Client: This site mixes exposed hydrophobic side chains with clustered carboxylates and open backbone groups. How does a binder cover the greasy parts while compensating the polar groups it takes out of water? The target is a glycosyltransferase involved in cell wall biogenesis, from Eubacteriales, possibly a single domain of it.

Target sequence: MAKISIIIPVYNVEKYLQQCIDSLLSQTLSDIEIICIDDASQDASGKILNDYAARDDRMKVIHADENMGTLRARIKGITDAAGQYVMFVDSDDYLEVSACEELLKLLTEHPVDVLHFGTVLHANENVSDDLKNWVTNFLTPYEGELEGNLIEKCFVDEKFDFNITNKIWRREVCEEAFANVEQIRLVASEDRYIFSFSCTMQKIIMA

Starting minibinder, 77 residues: QPDRFTPAQRERLRRLVSQGPRKFDLDREALFRWIFNNFGEDEDDDDDPNLQSLLRAMTPEEREAYLRYRDEMRRRR

In silico complex, binder last:
């Protein structure tokens, strides 16, 4: 039984996909499931995913008939997730080899609903230093534990970012947040709504 | 004393924050996709203060290139 479900929206990312999937299949934690949503890719992405799934039964691939966008691809992935925890990995990202094991160990020792973890950026010369620094700062977790009015802490106090791909979630929290997306519209983006709804229900641990 | 961390747990947390389990290679296409996914899919986000701060951190060339990328991705959807 999987401990962590990793949900990956995929759309026209043949250039990046191998590095992403290799990092997930090489995790020191073996009790993972990898749910890839091919959002009607037109490049080799779909074939790449099928080749990986043929070699490792922890991978599940869903091919959509038409492009539905990142949010709906993530919702589709959550529908199929069965892990105790859920995380979202974009297809042009990758994980450190011990990432899942270390995250699970901490969550087992100190359970929280959402854990915000760090991101290391590797930038090439086509990205300016100021832009790289901005993204690095935006993604840096708050050190410590937060609870209570997390919406205010995120959006007013700017204590942490609303990005989905630098967090790991208790599955039922994630399912509940995404189940209400179509019924509740905020003025902010759907990603910010989903995170905001989750924040009303959880503690967030940041070292 | 709930929620107290042991020294080993605190060191693990510090490592998870500072050394980052997630790696993000920033070629321009990957970065623009990340920006679009966080700020670009919904036109209601165009006035977001974080997006405005991000656009100011870009060079003029980067900004123009991103806005073209965003407009193209919105047309495909």

Consultant: We can follow swaps in the binder, comparing each step with the working design, the best one so far. Every structure, and every verdict on whether binding rises, falls or holds, comes from computation rather than measurement.

Client: Take R15E with R33K. Binder Arg15, in helix 1, forms a salt bridge with target Glu102. Arg33, in helix 2, pairs with target Asp92 and rests against Val13.

Consultant: The pair is predicted to impair binding. Neither replacement keeps a steady target contact. Glutamate probably suffers from facing another acid, while lysine preserves the charge but may lack arginine's reach and broad hydrogen-bonding group. The starting sequence remains the working design.

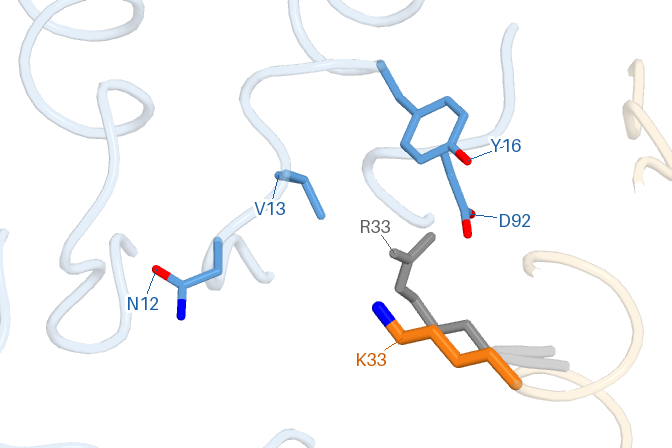
R33K near target Val13, Tyr16 and Asp92, with the old side chain gray, the new one orange and target residues blue. Each close-up shows one of several predicted models, with close polar atoms joined by dashes; the discussion ignores those that don't recur across predictions.

Client: What about G20L with R77N? Both are binder loop positions. Gly20 grazes target Glu96 and Gly118 through Val120, and Arg77 brushes target Asn67, Gly69 and Thr70.

Consultant: These swaps are predicted to impair binding severely. The binder has no reliable placement, so contacts cannot explain the result. Possibly the loop needs glycine's small size or backbone freedom.

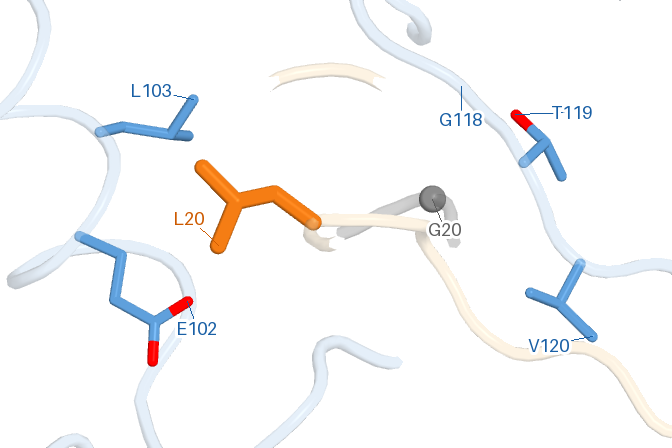
G20L beside target Glu102, Leu103 and Gly118 through Val120.

Client: And F39V with R77K? Binder Phe39, in helix 2, lies against target Phe138 and Phe162, while Arg77 only skims the target loop around Gly69.

Consultant: This step is predicted to impair binding. Neither new side chain holds a steady contact, and binder Asp25 loses its hydrogen bond to target His122. Valine is probably too short to reach the aromatic patch.

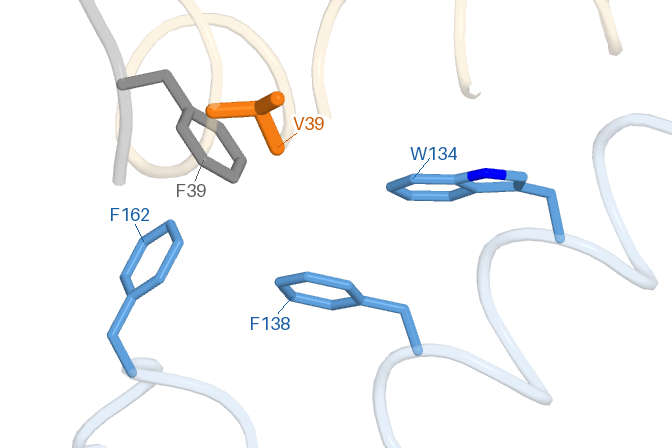
F39V with target Trp134, Phe138 and Phe162.

Client: Consider P21V with F24M. Binder Pro21 sits in a loop against target Ala99, Phe117 and Gly118, with a backbone hydrogen bond to Glu96. Phe24, in the binder's strand, touches target Asp93 and pairs with the backbone of Val120 and His122.

Consultant: Together they are predicted to improve binding, and both enter the working design. Val21 reaches target Leu103 and adds a backbone hydrogen bond to Gly118, plausibly because valine has the amide hydrogen that proline lacks. Met24 keeps the strand pairing and settles against target Thr119 and Leu121, which may suit a flexible nonpolar chain. Either swap could account for the gain.

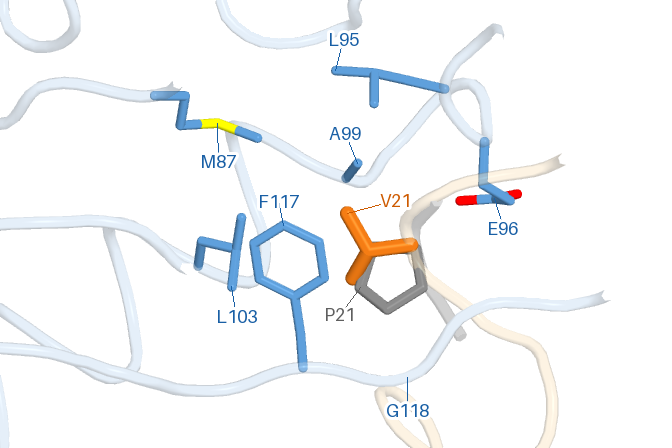
P21V among target Glu96, Ala99, Leu103, Phe117 and Gly118.

Client: How about V17P with E62D? Binder Val17, in helix 1, touches target Ala207. Glu62, in helix 4, hydrogen-bonds to the backbone and side chain of target Ser128.

Consultant: They are predicted to impair binding greatly. Pro17 touches target Gly118, but binder Leu16 and Val21 lose their backbone bonds to that residue, suggesting that proline distorts the local fold. Asp62 lets go of target Ser128, probably because it is shorter.

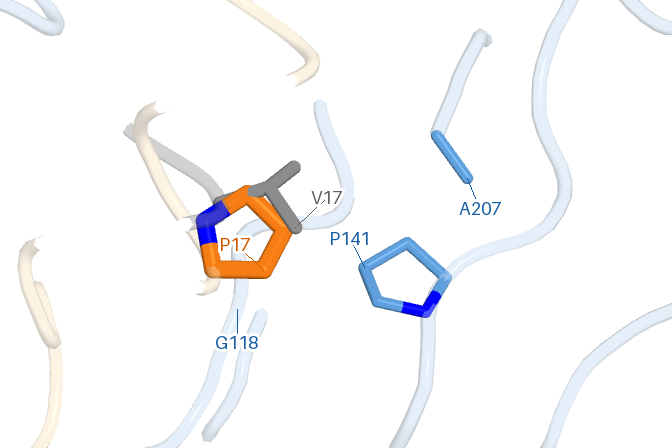
V17P near target Gly118, Pro141 and Ala207.

Client: What of F39Y with M58Y? In the working design, Phe39 meets target Trp134, Phe138 and Phe162, and the loop residue Met58 meets target Leu131.

Consultant: A large impairment of binding is predicted. Tyr58 still meets target Leu131, but Tyr39 only grazes Phe138, and binder Leu31 loses target Val127. A hydroxyl may be costly to bury in that aromatic patch, though extra bulk at binder position 58 could also shift the helices.

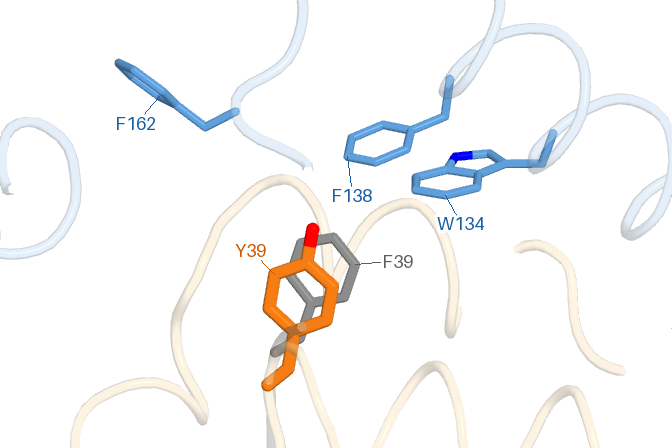
F39Y alongside target Trp134, Phe138 and Phe162.

Client: Now G20N with R22D. Binder Gly20 has only glancing contacts. Arg22, in the strand, forms a salt bridge with target Asp93, touches Thr119, hydrogen-bonds to Asn163 and Thr165, and pairs with the backbone of Gly118 and Val120.

Consultant: This combination is predicted to impair binding sharply. Asp22 hydrogen-bonds to target Thr119 but puts a negative charge near Asp93, where repulsion is likely. Asn20 leans on target Glu96, and binder Arg12 loses its salt bridge to target Glu102. Removing the glycine may add to the cost.

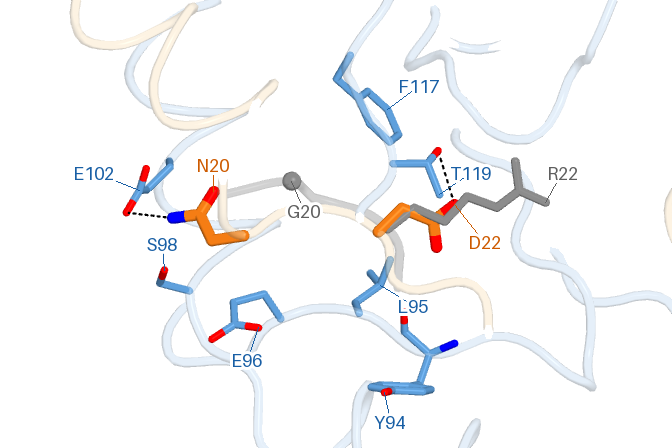
R22D and G20N with target Leu95, Glu96, Phe117 and Thr119.

Client: What happens with F5D and R12W? Binder Phe5, in the opening loop, touches target His110 and Ile205. Arg12, in helix 1, pairs with target Glu102 and lies along Leu106 and the like-charged Lys105.

Consultant: The swaps are predicted to impair binding. Trp12 contacts target Leu106 and Glu109 but cannot form the salt bridge, and Asp5 scarcely reaches His110. Any relief from repulsion by target Lys105 seems outweighed by the lost pairing and packing.

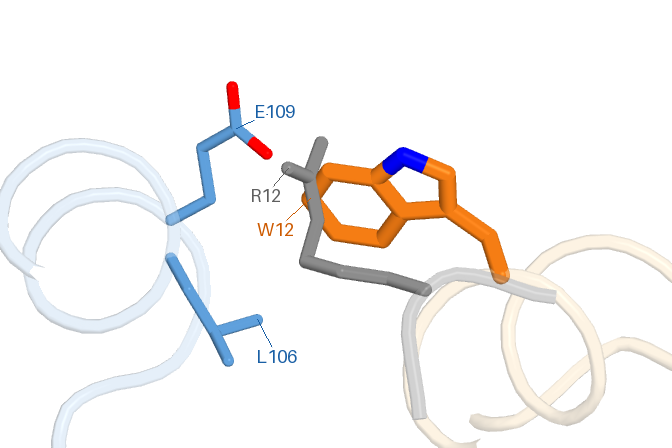
R12W near target Leu106 and Glu109, with the old binder laid onto the new pose.

Client: And M24R with E62D? Binder Met24 rests on target Thr119 and Leu121, while Glu62 holds target Ser128.

Consultant: These are predicted to impair binding heavily. Arg24 forms salt bridges with target Asp90, Asp92 and Asp93, yet Asp62 loses Ser128, and binder Leu26, Arg28 and Leu31 lose contacts along target Leu121, Asn126 and Val127. Attractive charge pairs may not repay those losses. E62D also featured in an earlier large setback, so arginine cannot take the blame alone.

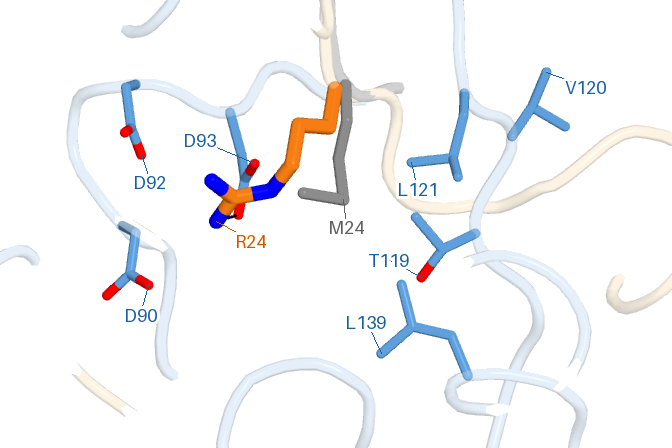
M24R among target Asp90, Asp92, Asp93, Thr119 and Leu121.

Client: Suppose the swaps are R10G and M24H. Binder Arg10, in helix 1, has no steady target partner, and Met24 has the same Thr119 and Leu121 contacts on the target.

Consultant: That is predicted to impair binding. His24 hydrogen-bonds to target Asp93 and the backbone of Asp92 but leaves Thr119, and Gly10 makes no steady contact. Position 24 may prefer nonpolar packing, although glycine could also destabilize helix 1.

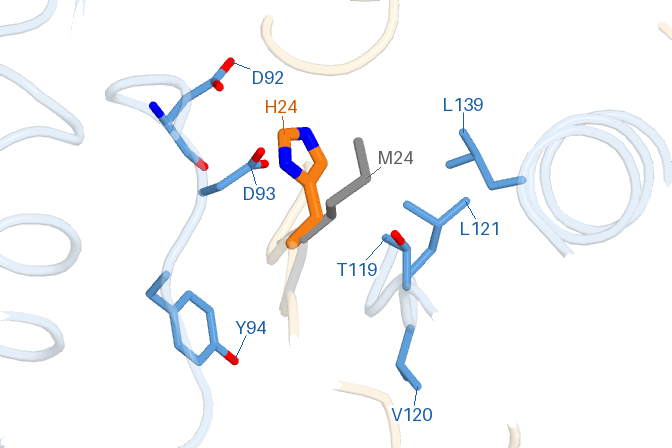
M24H with target Asp92, Asp93, Thr119 and Leu121.

Client: What about R22T with L31W? Binder Arg22 has its polar network with target Asp93, Asn163 and Thr165. Leu31, in helix 2, touches target Val127 and Leu131.

Consultant: The prediction is that they impair binding. Trp31 extends its contacts to target Leu121 and Val135. Thr22 still touches target Asp93 and Thr119, but loses the polar network and the backbone bond to Gly118. Threonine probably offers too little in exchange, and tryptophan's own effect is unresolved.

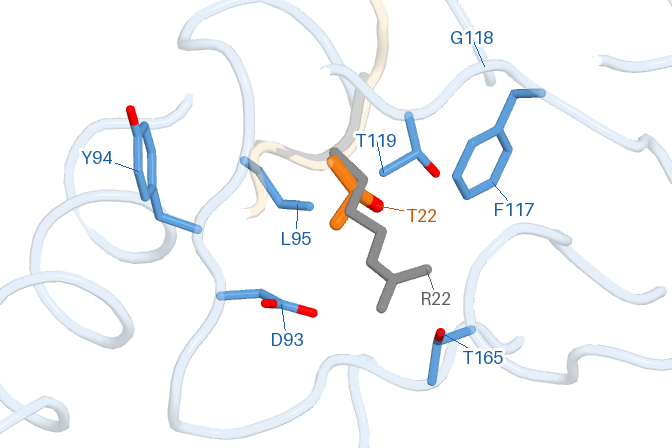
R22T near target Asp93, Gly118, Thr119 and Thr165.

Client: Take V21Q with K23A. Binder Val21 nestles against target Ala99, Leu103 and Phe117. Lys23, in the strand, lies across target Tyr94 and Glu96.

Consultant: This pair is predicted to impair binding. Their backbone bonds survive, but Gln21 loses target Leu103 and Ala23 loses Glu96. That suggests side-chain coverage matters beyond backbone pairing.

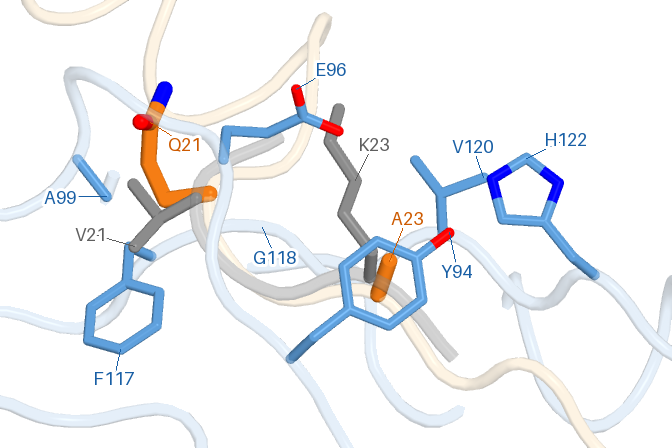
V21Q and K23A beside target Tyr94, Glu96, Ala99 and Phe117.

Client: How do S53M and L54F fare in helix 3? Binder Ser53 hydrogen-bonds to target Trp134, and Leu54 touches target Leu131 and Trp134.

Consultant: They are predicted to impair binding. Met53 touches target Trp134 without the hydrogen bond, while Phe54 trades Leu131 for Val135 and Phe138. Added hydrophobic bulk apparently does not replace the original fit.

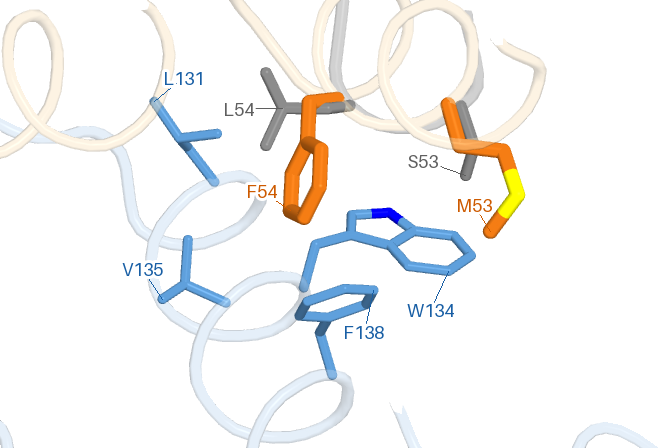
L54F and S53M with target Leu131, Trp134, Val135 and Phe138.

Client: And L26V with N50L? Binder Leu26, in a loop, contacts target Leu121 and Ala123, with backbone bonds to His122 and Asn124. Asn50, in helix 3, skims target Trp134, Phe138 and Phe162.

Consultant: Binding is predicted to stay about the same, so the working design stands. Val26 preserves those contacts, and Leu50 now rests on target Phe162. Both seem tolerated, unless their effects cancel.

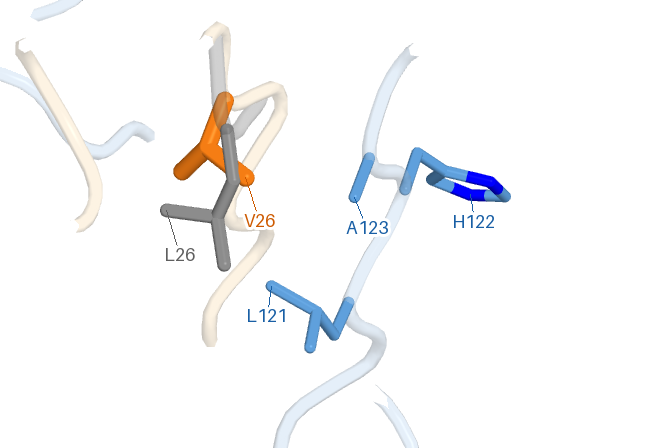
L26V beside target Leu121, His122 and Ala123.

Client: Consider E29L with E62R. Binder Glu29, in helix 2, just brushes target Tyr16, and Glu62 hydrogen-bonds to target Ser128.

Consultant: This step is predicted to impair binding severely. No dependable pose emerges, so there are no new contacts to interpret. Arginine's side chain cannot accept hydrogen bonds as glutamate does, which may matter at target Ser128, but Leu29 could contribute too.

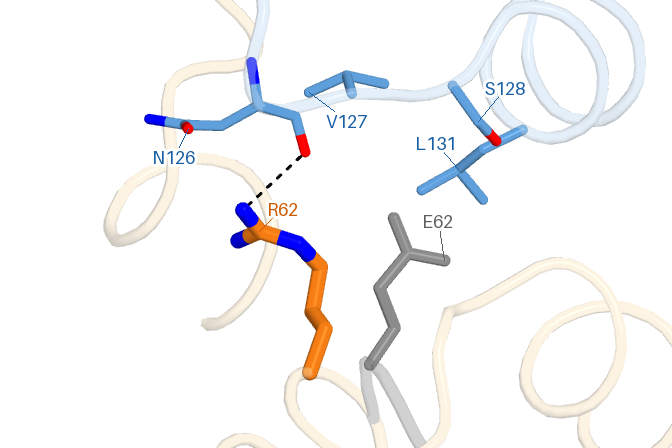
E62R near target Asn126, Val127, Ser128 and Leu131.

Client: What about R22L with K23H? Binder Arg22 engages target Asp93, Asn163 and Thr165, and Lys23 covers target Tyr94 and Glu96.

Consultant: These swaps are predicted to improve binding, and both join the working design. Leu22 gives up the polar network but keeps the backbone pairing and fits against target Leu95, Phe117 and Thr165. His23 hydrogen-bonds to target Glu96 and His122 while touching Tyr94 and Val120. Leucine may fill this space better than aspartate or threonine, and it costs less than arginine to remove from water. Its contribution cannot be separated from histidine's.

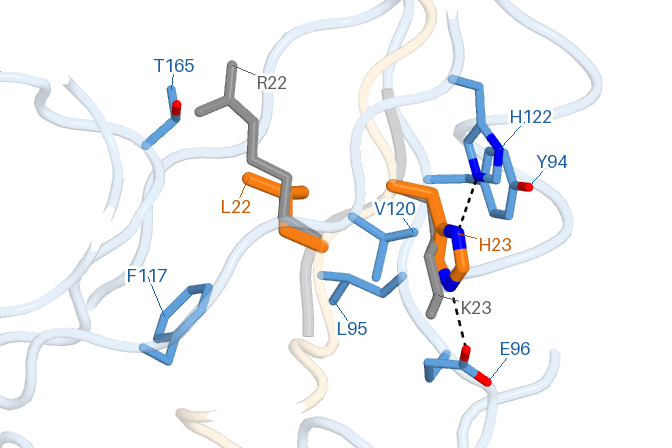
R22L and K23H among target Tyr94, Leu95, Glu96, Phe117, His122 and Thr165.

Client: And G20D with H23W? Binder Gly20 lightly touches target Glu96 and Gly118 through Val120, while His23 bonds to target Glu96 and His122.

Consultant: Together they are predicted to impair binding. Trp23 keeps the bond to target Glu96 but loses His122. Asp20 makes only glancing contacts, and binder Arg12 loses its salt bridge to target Glu102. Histidine's compact geometry and glycine's freedom may both matter.

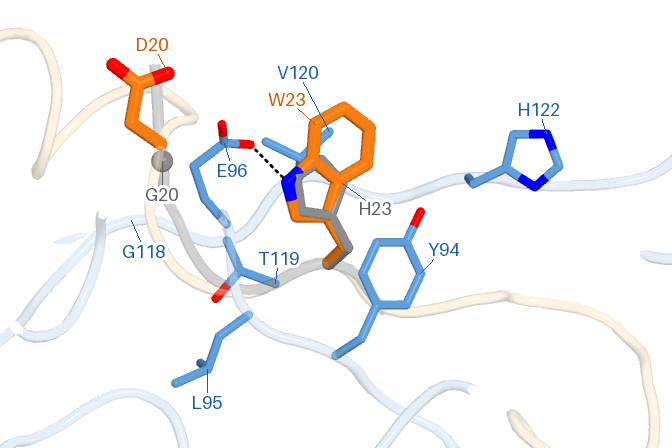
H23W and G20D with target Tyr94, Glu96, Val120 and His122.

Client: Which design comes out best overall?

Consultant: The one carrying P21V, R22L, K23H and F24M, which together are predicted to improve binding greatly over the start, with a confidently modelled interface.

Its sequence: QPDRFTPAQRERLRRLVSQGVLHMDLDREALFRWIFNNFGEDEDDDDDPNLQSLLRAMTPEEREAYLRYRDEMRRRR

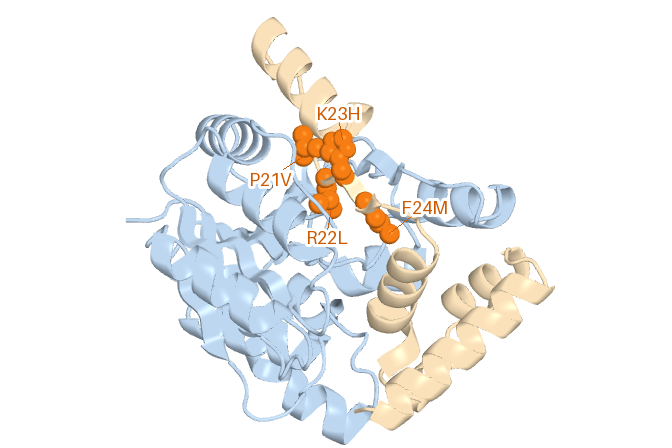
The whole final complex, with the target pale blue, the binder pale orange and side chains that differ from the start as orange spheres.

Client: So what does this target want from a binder?

Consultant: The predictions favor a binder segment at positions 21 to 24 that pairs with the backbone of target Tyr94, Glu96, Gly118, Val120 and His122. They favor nonpolar valine, leucine and methionine at 21, 22 and 24, with histidine at 23 linking target Glu96 and His122.

Around that core, they favor keeping binder Arg12 and Arg15 opposite target Glu102, and binder Arg33 opposite target Asp92. Binder Leu31, Phe39 and Leu54 cover the hydrophobic surface, while Ser53 and Glu62 supply hydrogen bonds to target Trp134 and Ser128.

They disfavor replacing binder Gly20 or Glu62, proline at 17, a short polar or acidic residue at 22, arginine or histidine at 24, and valine or tyrosine at 39. Because the swaps come in pairs, each single-position preference remains an inference.